The starting design was a 120-residue nanobody directed at the PAS protein Vivid (VVD) of Drepanopeziza brunnea f. sp. 'multigermtubi'.

Target sequence: MNGYPSENQQRNLQQPFFEMQDAAAAGGQYGGDSNIFSQIKDLYAPSGIDVLNILLAVKCRPNPQIDIGNIDSGVALVLCDADDLDNPIVYCSEPFMSLTGYDSADIIGKNCRFLQHPPGQKCADRDIISTNSAARRKVKHNNLHGMESQTRFVNFRIDGSRFNNILTLIPVHWEGRNYIVGLQADEGRIYR

Starting nanobody: EVQLAESGGGLVEPGGSLRLSCAASGRTFSNYILGWGRQAPGKQRELVATILTDGSTSYVDSVKGRFTISRDNAKNTVYLQMNSLKPEDTAVYYCNAQTIAGGGGLYDSWGQGTQVTVSS

Computed backbone of the complex, before any changes:
């Protein structure tokens, strides 16, 4: 059914998100769905979100503004629900957990800003607060203009150590819902 | 893959200025994190300046206030304006492009380099 009101909506309302409606239709269902497949899906994407097809849609997006390299299971990434209150994280990759030291129970449901503070407290360093405030304004500006963003944040791992996170945000529209894919890179971690 | 070609190096007296240029070709230039690094004799290569796709910049402390990185996406060119040069700035300067890598880090690619010598 997915009729073509989105055709007019995309032309008239917003162009920064791309849609892969045909990929969503190819998502398939398993005959007689087993509890085991539902449980695995809930473990890796507890909200039932089709993370793999969303990431494929990001990889194949028609007008990329930022070079994101190859997205695969090795990339430190999160998926945020942009239509839910405060854009909560609904999926995080294993490399994201390794990079930050947090596990999924600490990450899912939170806004990514929690990384801007040491564990269990608010950051009090005025230079860090100023840097992160300027970065948040840039992200907000690009989001309002439907643009991808790539911005440097000062982030903290669970052990309290800090790193400069090159945070790349890619908005994506999937099956009638808006998401943001967040890609993280420690600026001090260079591979050759 | 992006290809990088540096120019603008040379010999300059202490306190002088140089402007390095790097022409980038291949994929769309505006999509990359760009930077300048340097390698002095006997030392490891270090990034000294970066510029993100949003135009924001970062510098190592030793060059803050003296060096300015900029990009001109229309010309596929990144620049490093170097002022108040010191003998300690003597190095081969390399253009750099970065992209997201696995493991929470970045891959980088480097140009061939251009020599900068600050000597009385």
């Amino acid at each position: 059914m997915n009729g073509y009101p989105s055709e007019n909506q995309q032309r008239n309302l917003q162009q920064p998100f791309f849609e892969m409606q045909d990929a969503a239709a190819a998502g398939g269902q398993y005959g007689g769905d087993s509890n085991i497949f539902s449980q695995i899906k809930d473990l890796y994407a507890p909200s039932g979100i089709d993370v793999l097809n969303i990431l494929l849609a990001v990889k194949c997006r028609p007008n990329p503004q930022i070079d994101i390299g190859n997205i695969d299971s090795g990339v430190a990434l999160v998926l945020c629900d942009a239509d839910d209150l405060d854009n909560p994280i609904v999926y995080c990759s294993e490399p994201f957990m390794s990079l930050t030291g947090y596990d999924s129970a600490d990450i899912i449901g939170k806004n990514c800003r929690f990384l801007q503070h040491p564990p269990g407290q608010k950051c009090a360093d005025r230079d860090i607060i100023s840097t992160n405030s300027a970065a948040r304004r840039k992200v907000k500006h690009n989001n309002l203009h439907g643009m991808e963003s790539q911005t440097r944040f000062v982030n903290f791992r669970i052990d309290g150590s800090r790193f400069n996170n090159i945070l790349t945000l890619i908005p994506v529209h999937w099956e009638g819902r808006n998401y943001i894919v967040g890609l993280q890179a420690d600026e001090g971690r260079i591979y050759r | 893959e992006v290809q990088l070609a540096e120019s603008g190096g040379g010999l300059v007296e202490p306190g002088g200025s140089l402007r390095l240029s790097c022409a980038a070709s291949g994929r769309t230039f505006s999509n990359y994190i760009l930077g300048w690094g340097r390698q002095a004799p006997g030392k490891q290569r270090e990034l000294v300046a970066t510029i993100l796709t949003d135009g924001s910049t970062s510098y190592v402390d030793s060059v803050k206030g003296r060096f300015t990185i900029s990009r001109d996406n229309a010309k596929n060119t990144v620049y490093l304006q170097m002022n108040s040069l010191k003998p300690e700035d003597t190095a081969v300067y390399y253009c750099n492009a970065q992209t997201i890598a696995g493991g929470g880090g970045l891959y980088d690619s480097w140009g061939q380099g251009t020599q900068v010598t600050v000597s009385s």

All structures and effects on binding here were computed, so they are plausible estimates and not measurements. Residues are numbered sequentially along each chain, without an antibody numbering scheme.

The nanobody engaged with all three binding loops. CDR1 lay along the target's Gln65 to Asp67, while CDR2 reached its Lys138 and the strand from Gln150 to Arg152. In CDR3, Ile100 rested against the target's Ile68 and Leu183, and Leu106 and Asp108 formed backbone hydrogen bonds with the target's tail.

## Mutant 1: Asn31Thr, Tyr32Arg, Ala101Thr

Together, these changes were predicted to strengthen binding over the starting design. In CDR1, Thr31 preserved the asparagine's contacts, while Arg32 added a salt bridge to the target's Asp67, which tyrosine had only leaned against. In CDR3, Ala101 had grazed the surface, whereas Thr101 hydrogen-bonded to the backbone of the target's Ile68 and Asn70. Either addition could have helped, and the pose also shifted. All three changes were carried forward.

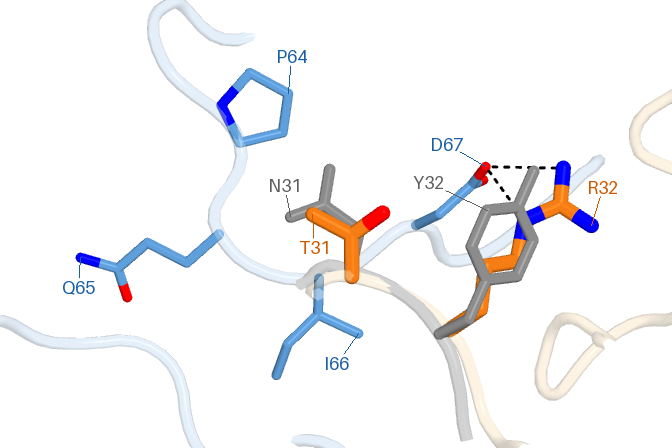
Asn31Thr and Tyr32Arg beside the target's Pro64 to Asp67, with old side chains gray, new ones orange and target residues blue. In every panel, a dashed line is a polar contact in that particular model; the text counts only contacts that most of the models share.

## Mutant 2: Ile100Met

Against the best design so far, Ile100Met was computed to be negative for binding. Ile100 had nestled among the target's Ile68, Ile166, Leu183 and Ala185. Methionine reached further along the strands but left Ile68, and the neighbouring binder residues Thr99 and Thr101 lost contacts. A compact, branched side chain probably seated this loop better, and isoleucine stayed.

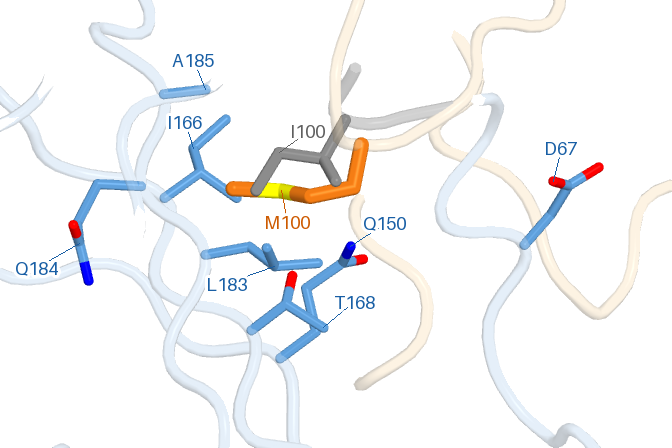
Ile100Met near the target's Ile166, Thr168, Leu183 and Ala185.

## Mutant 3: Asp54Phe

Introduced into the best design so far, Asp54Phe produced no net change in predicted binding. This CDR2 residue gave up its salt bridge to the target's Lys138 and, in a shifted pose, lay against the target's Gln65, Ile66, Glu148 and Ser149. The ring's new contacts may have offset the lost charge pair. Aspartate was retained.

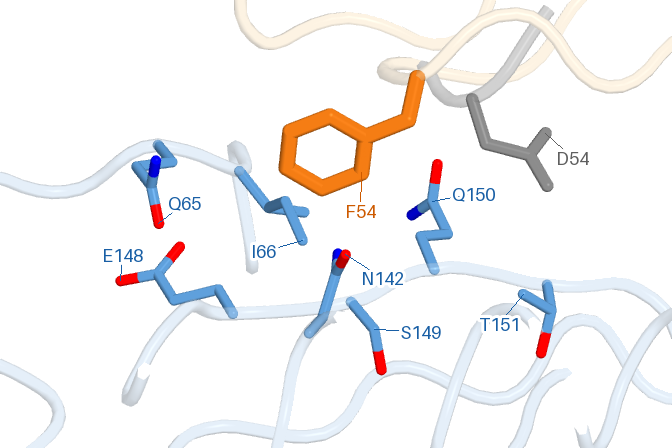
Asp54Phe near the target's Gln65, Ile66, Glu148 and Ser149.

## Mutant 4: Arg32Ser, Asp54Tyr, Thr99Ile

The prediction was that these changes weakened binding severely. No reliable placement emerged, so the new contacts were unknown. The salt bridges to the target's Asp67 and Lys138 were both removed, and CDR3 lost a hydroxyl beside the target's Asp67 to Gly69. Since phenylalanine had been tolerated at 54, the other changes or the combination seemed likelier causes. None was kept.

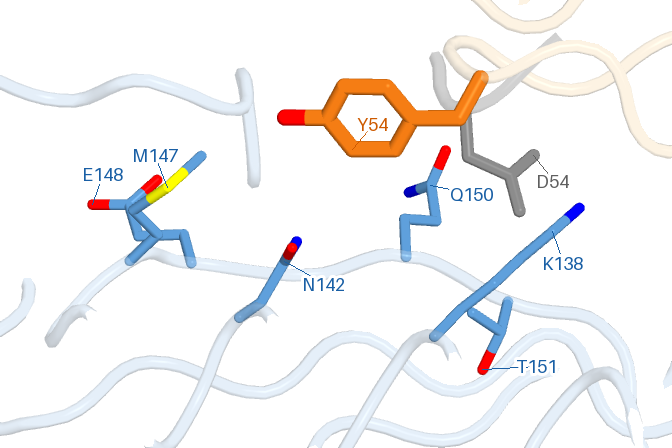
Asp54Tyr near the target's Lys138, Asn142, Glu148 and Gln150.

## Mutant 5: Ile100Trp

Computed against the best design so far, Ile100Trp came out unfavourable for binding. Tryptophan hydrogen-bonded to the backbone of the target's Ile166 and still met Leu183 and Ala185. Like methionine, however, it left the target's Ile68, and the binder's Thr99 and Thr101 lost contacts. Its bulk probably disturbed the loop, and it was dropped.

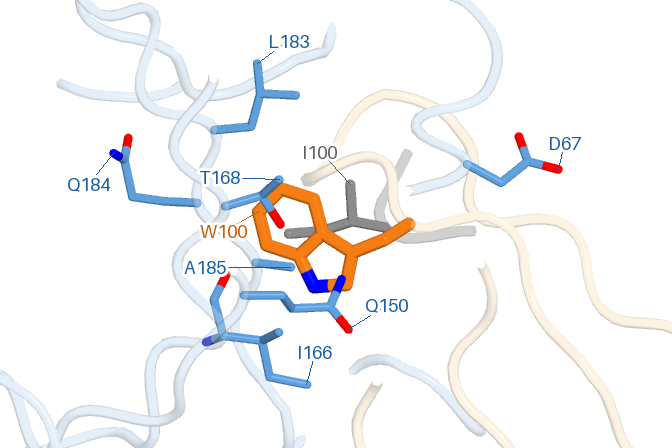
Ile100Trp near the target's Asp67, Ile166, Leu183 and Ala185.

## Mutant 6: Thr101Ser

Thr101Ser brought neither gain nor loss in modelled binding. The threonine's hydrogen bonds to the target's Ile68 and Asn70 backbone disappeared, and serine touched the target's Tyr191 instead. As the pose shifted, the binder's Thr50 regained a hydrogen bond to the target's Arg152. The threonine's bonds therefore looked replaceable, though Thr101 remained.

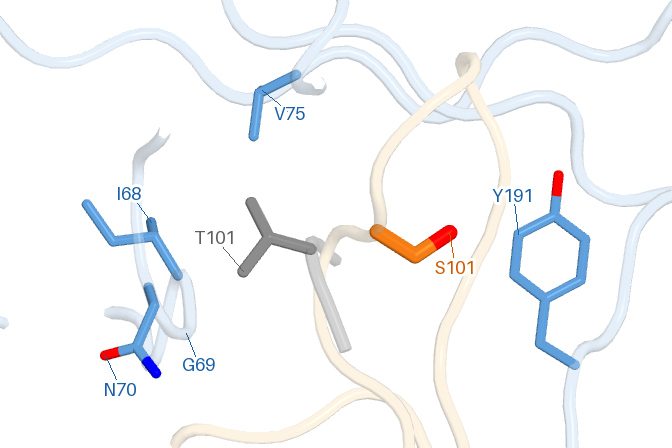
Thr101Ser with the target's Ile68 to Asn70, Val75 and Tyr191.

## Mutant 7: Ile33Val

Ile33Val was expected to weaken binding. In CDR1, isoleucine had reached the target's Gln150 and Ile166, whereas valine, one carbon smaller, only brushed Gln150. The pose moved and CDR3 lost contacts with the target's Ile68. The extra reach apparently helped brace the nanobody, so isoleucine stayed.

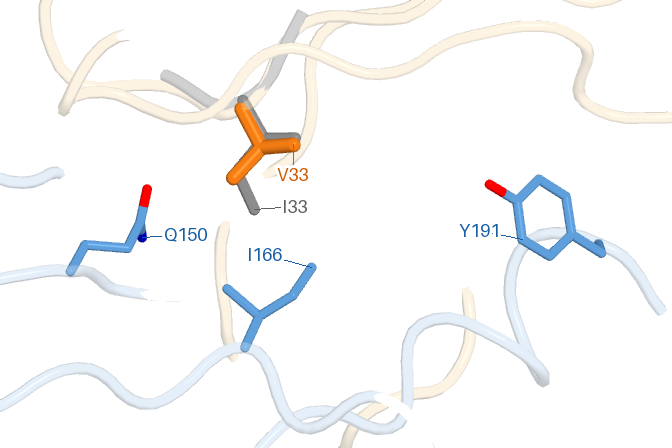
Ile33Val with the target's Gln150, Ile166 and Tyr191.

## Mutant 8: Thr31Ile, Thr50Ser, Leu52Phe

Compared with the best design so far, this mutant was computed to bind less well. Ile31 added contact with the target's Pro64, and in CDR2 Phe52 added Gln150 to the leucine's contacts. Ser50, like threonine, made little contact. In the shifted pose, however, the binder's Ile33 left the target's Ile166, and its Thr53 lost a hydrogen bond to Gln150. The larger side chains may have displaced their neighbours. All three changes were discarded.

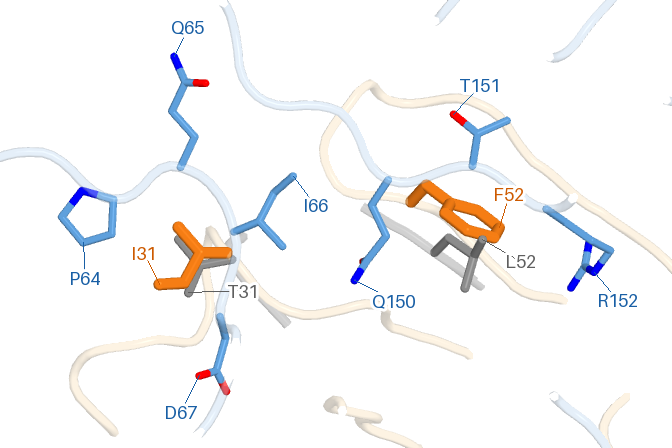
Thr31Ile and Leu52Phe with the target's Pro64 to Asp67 and Gln150 to Arg152.

## Mutant 9: Asn96Tyr, Thr99His, Ile100Leu

These CDR3 changes produced a large loss in predicted binding. Tyr96 lost the asparagine's contact with the target's Tyr191. His99 and Leu100 both let go of the target's Ile68, and Leu100 also left Ile166. Loosening around Ile68 recalled the earlier changes at 100, although no single change could be blamed. The mutant was set aside.

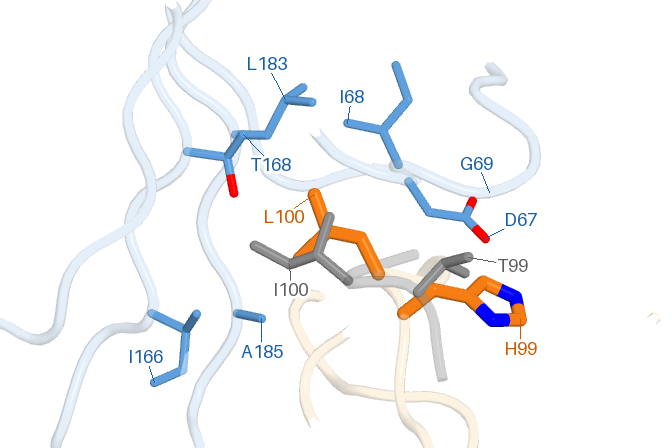
Ile100Leu and Thr99His near the target's Asp67 to Gly69, Ile166 and Leu183.

## Mutant 10: Leu34Phe

The estimate was that Leu34Phe left binding about the same. This CDR1 leucine had only skimmed the target's Tyr191, and phenylalanine made no consistent contact. The pose shifted, trading some contacts elsewhere for others. Position 34 seemed peripheral to the interface, and leucine was retained.

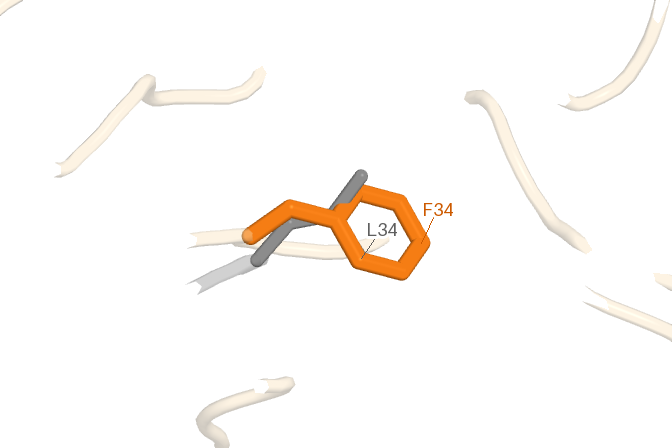
Leu34Phe, with no target residue close enough to be drawn.

## Mutant 11: Tyr107Arg

Against the best design so far, Tyr107Arg was computed to be positive for binding. The CDR3 tyrosine had no lasting contact by this stage, whereas arginine lay against the target's terminal Arg192. Two positive side chains cannot form a salt bridge, so the benefit may have come from close contact or the shifted pose, in which the binder's Gly103 regained backbone hydrogen bonds to the target's Gly74 and Arg189. Arg107 was carried forward.

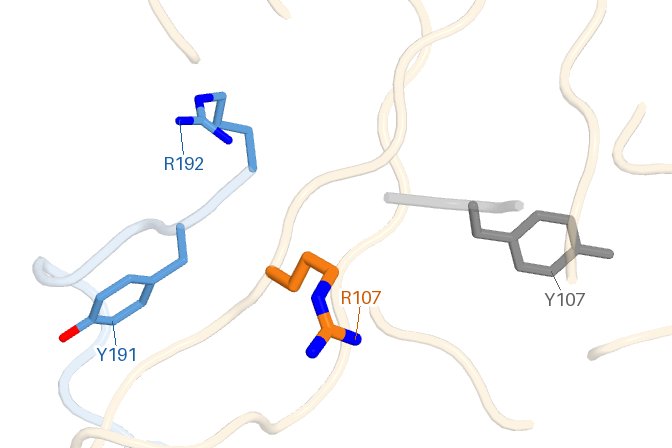
Tyr107Arg beside the target's Tyr191 and Arg192, with the old binder laid onto the new pose.

## Mutant 12: Thr31Ile, Thr57Ala, Arg107Tyr

Introduced together, these changes produced a loss in modelled binding. Ile31 matched the threonine's contacts, and CDR2 position 57 stayed marginal. With tyrosine back at 107, the contact with the target's Arg192 vanished, as did the hydrogen bonds from the binder's Gly103. This mirrored the previous mutant, making the reversal the likeliest cause. None of the changes was adopted.

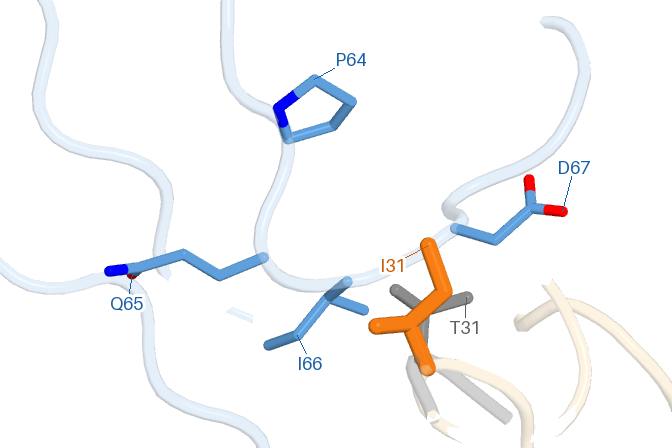
Thr31Ile beside the target's Pro64 to Asp67.

## Mutant 13: Leu52Gln, Leu106Asp, Asp108Ile

The prediction was that this combination weakened binding. Gln52 only grazed the target's Thr151, Arg152 and Ile166, where leucine had sat closely. Asp106 lost the leucine's hold on the target's Ala185, Glu187 and Ile190, along with its backbone hydrogen bonds. Ile108 touched the target's Tyr191 but no longer bonded to its backbone. Polar groups probably suited the two leucine sites poorly, and the mutant was dropped.

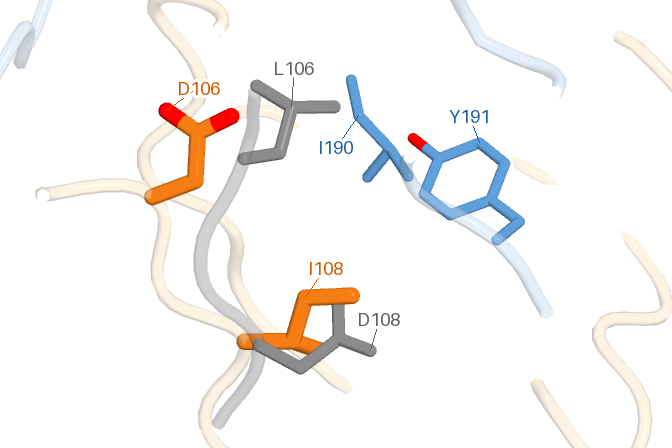
Leu106Asp and Asp108Ile near the target's Ile190 and Tyr191, with the old binder laid onto the new pose.

## Mutant 14: Phe29Ile, Leu34Met, Gly102Asn

Computed against the best design so far, these changes were favourable for binding. CDR1 positions 29 and 34 had no consistent target contact before or after. In CDR3, Gly102 had hardly touched the target, but Asn102 hydrogen-bonded to its Asp72 and to the backbone of Asp72 and Val75. An amide can both donate and accept hydrogen bonds, making Asn102 a plausible source of the gain, though it was not tested alone. All three were carried forward.

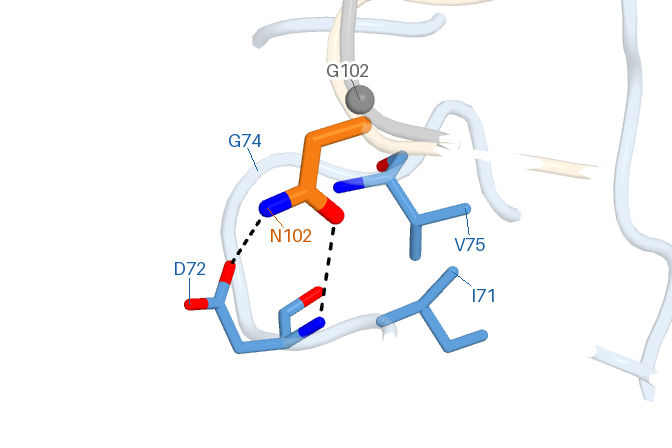
Gly102Asn with the target's Ile71, Asp72, Gly74 and Val75.

## Mutant 15: Thr53Asp, Thr57Trp, Leu106Phe

These changes produced a steep fall in predicted binding. No dependable pose was found, so contacts could not explain the result. Both CDR2 threonines had been marginal, whereas Leu106 had anchored CDR3 to the target's tail. A ring there might have disrupted the backbone pairing, but the new charge or bulk in CDR2 could also have interfered. None was kept.

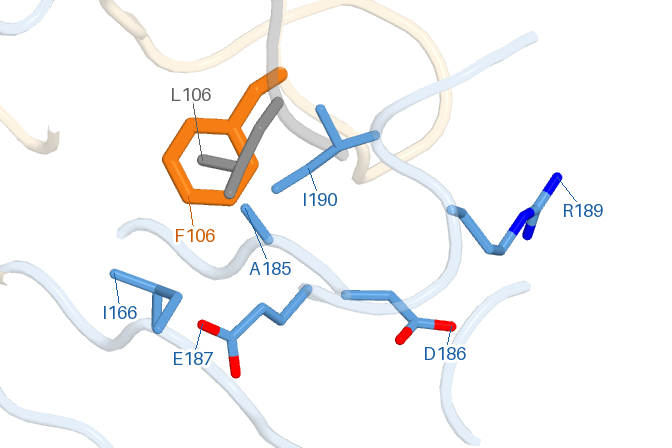
Leu106Phe near the target's Ala185, Glu187, Arg189 and Ile190.

## Mutant 16: Leu52Phe, Thr99Arg, Ile100Leu

This mutant was expected to bind more weakly than the best design so far. Phe52 met the same residues as leucine. Arg99 gained a salt bridge to the target's Asp67 but lost the threonine's hydrogen bonds to the Asp67 and Gly69 backbone. Leu100 traded the target's Thr168 for Ile68, so touching Ile68 was evidently not sufficient. The binder's Gly103 also lost bonds to the target's tail, suggesting a less well seated CDR3. The changes were discarded.

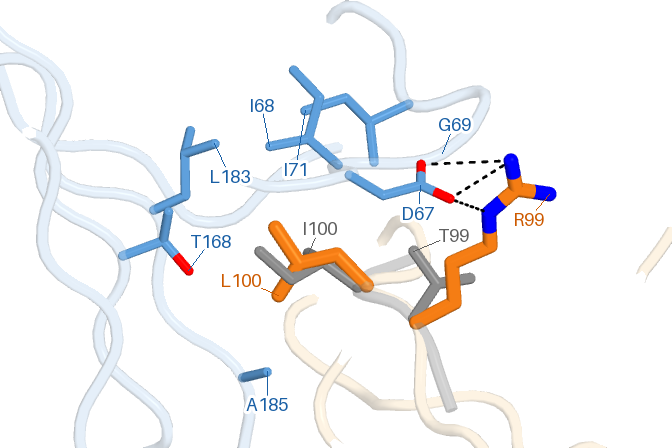
Ile100Leu and Thr99Arg near the target's Asp67 to Gly69, Thr168 and Leu183.

## What the target wanted

The best design overall was mutant 14, carrying Phe29Ile, Asn31Thr, Tyr32Arg, Leu34Met, Ala101Thr, Gly102Asn and Tyr107Arg. It was predicted to bind far better than the starting design, with a confidently modelled interface.

Final nanobody: EVQLAESGGGLVEPGGSLRLSCAASGRTISTRIMGWGRQAPGKQRELVATILTDGSTSYVDSVKGRFTISRDNAKNTVYLQMNSLKPEDTAVYYCNAQTITNGGGLRDSWGQGTQVTVSS

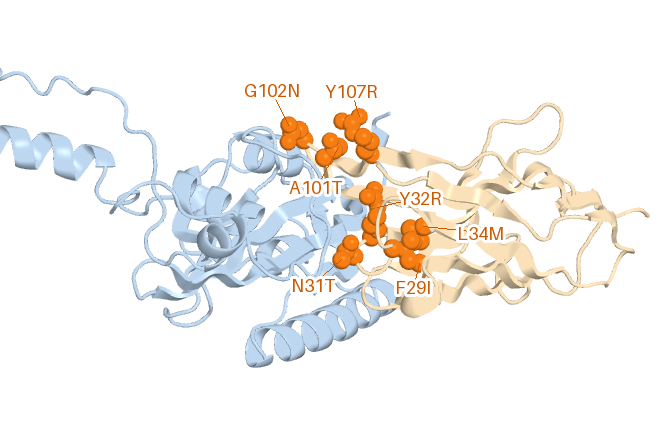
The final complex, with the target pale blue, the binder pale orange and side chains that differ from the start as orange spheres.

The predictions favored meeting the target's Asp67 with the binder's Arg27 and Arg32, while Thr31 and Thr99 bonded to the nearby backbone. They also favored medium-sized aliphatic side chains: Ile33 against the target's Gln150, Leu52 against Arg152 and Ile166, Ile100 against Leu183, and Leu106 against Ala185 and Ile190. The best CDR3 offered an amide at 102 to the target's Asp72 loop and arginine at 107 to its Arg192, with Gly103, Gly104 and Leu106 making backbone hydrogen bonds. Of these preferences, only those at 33, 100 and 107 rested on single changes.

Binder positions 34, 54 and 101 tolerated substitution. The predictions argued against shortening Ile33 or putting a longer or bulkier residue at 100. Less certainly, because other changes came with them, they argued against replacing Thr99 or placing polar or aromatic side chains at 52 and 106.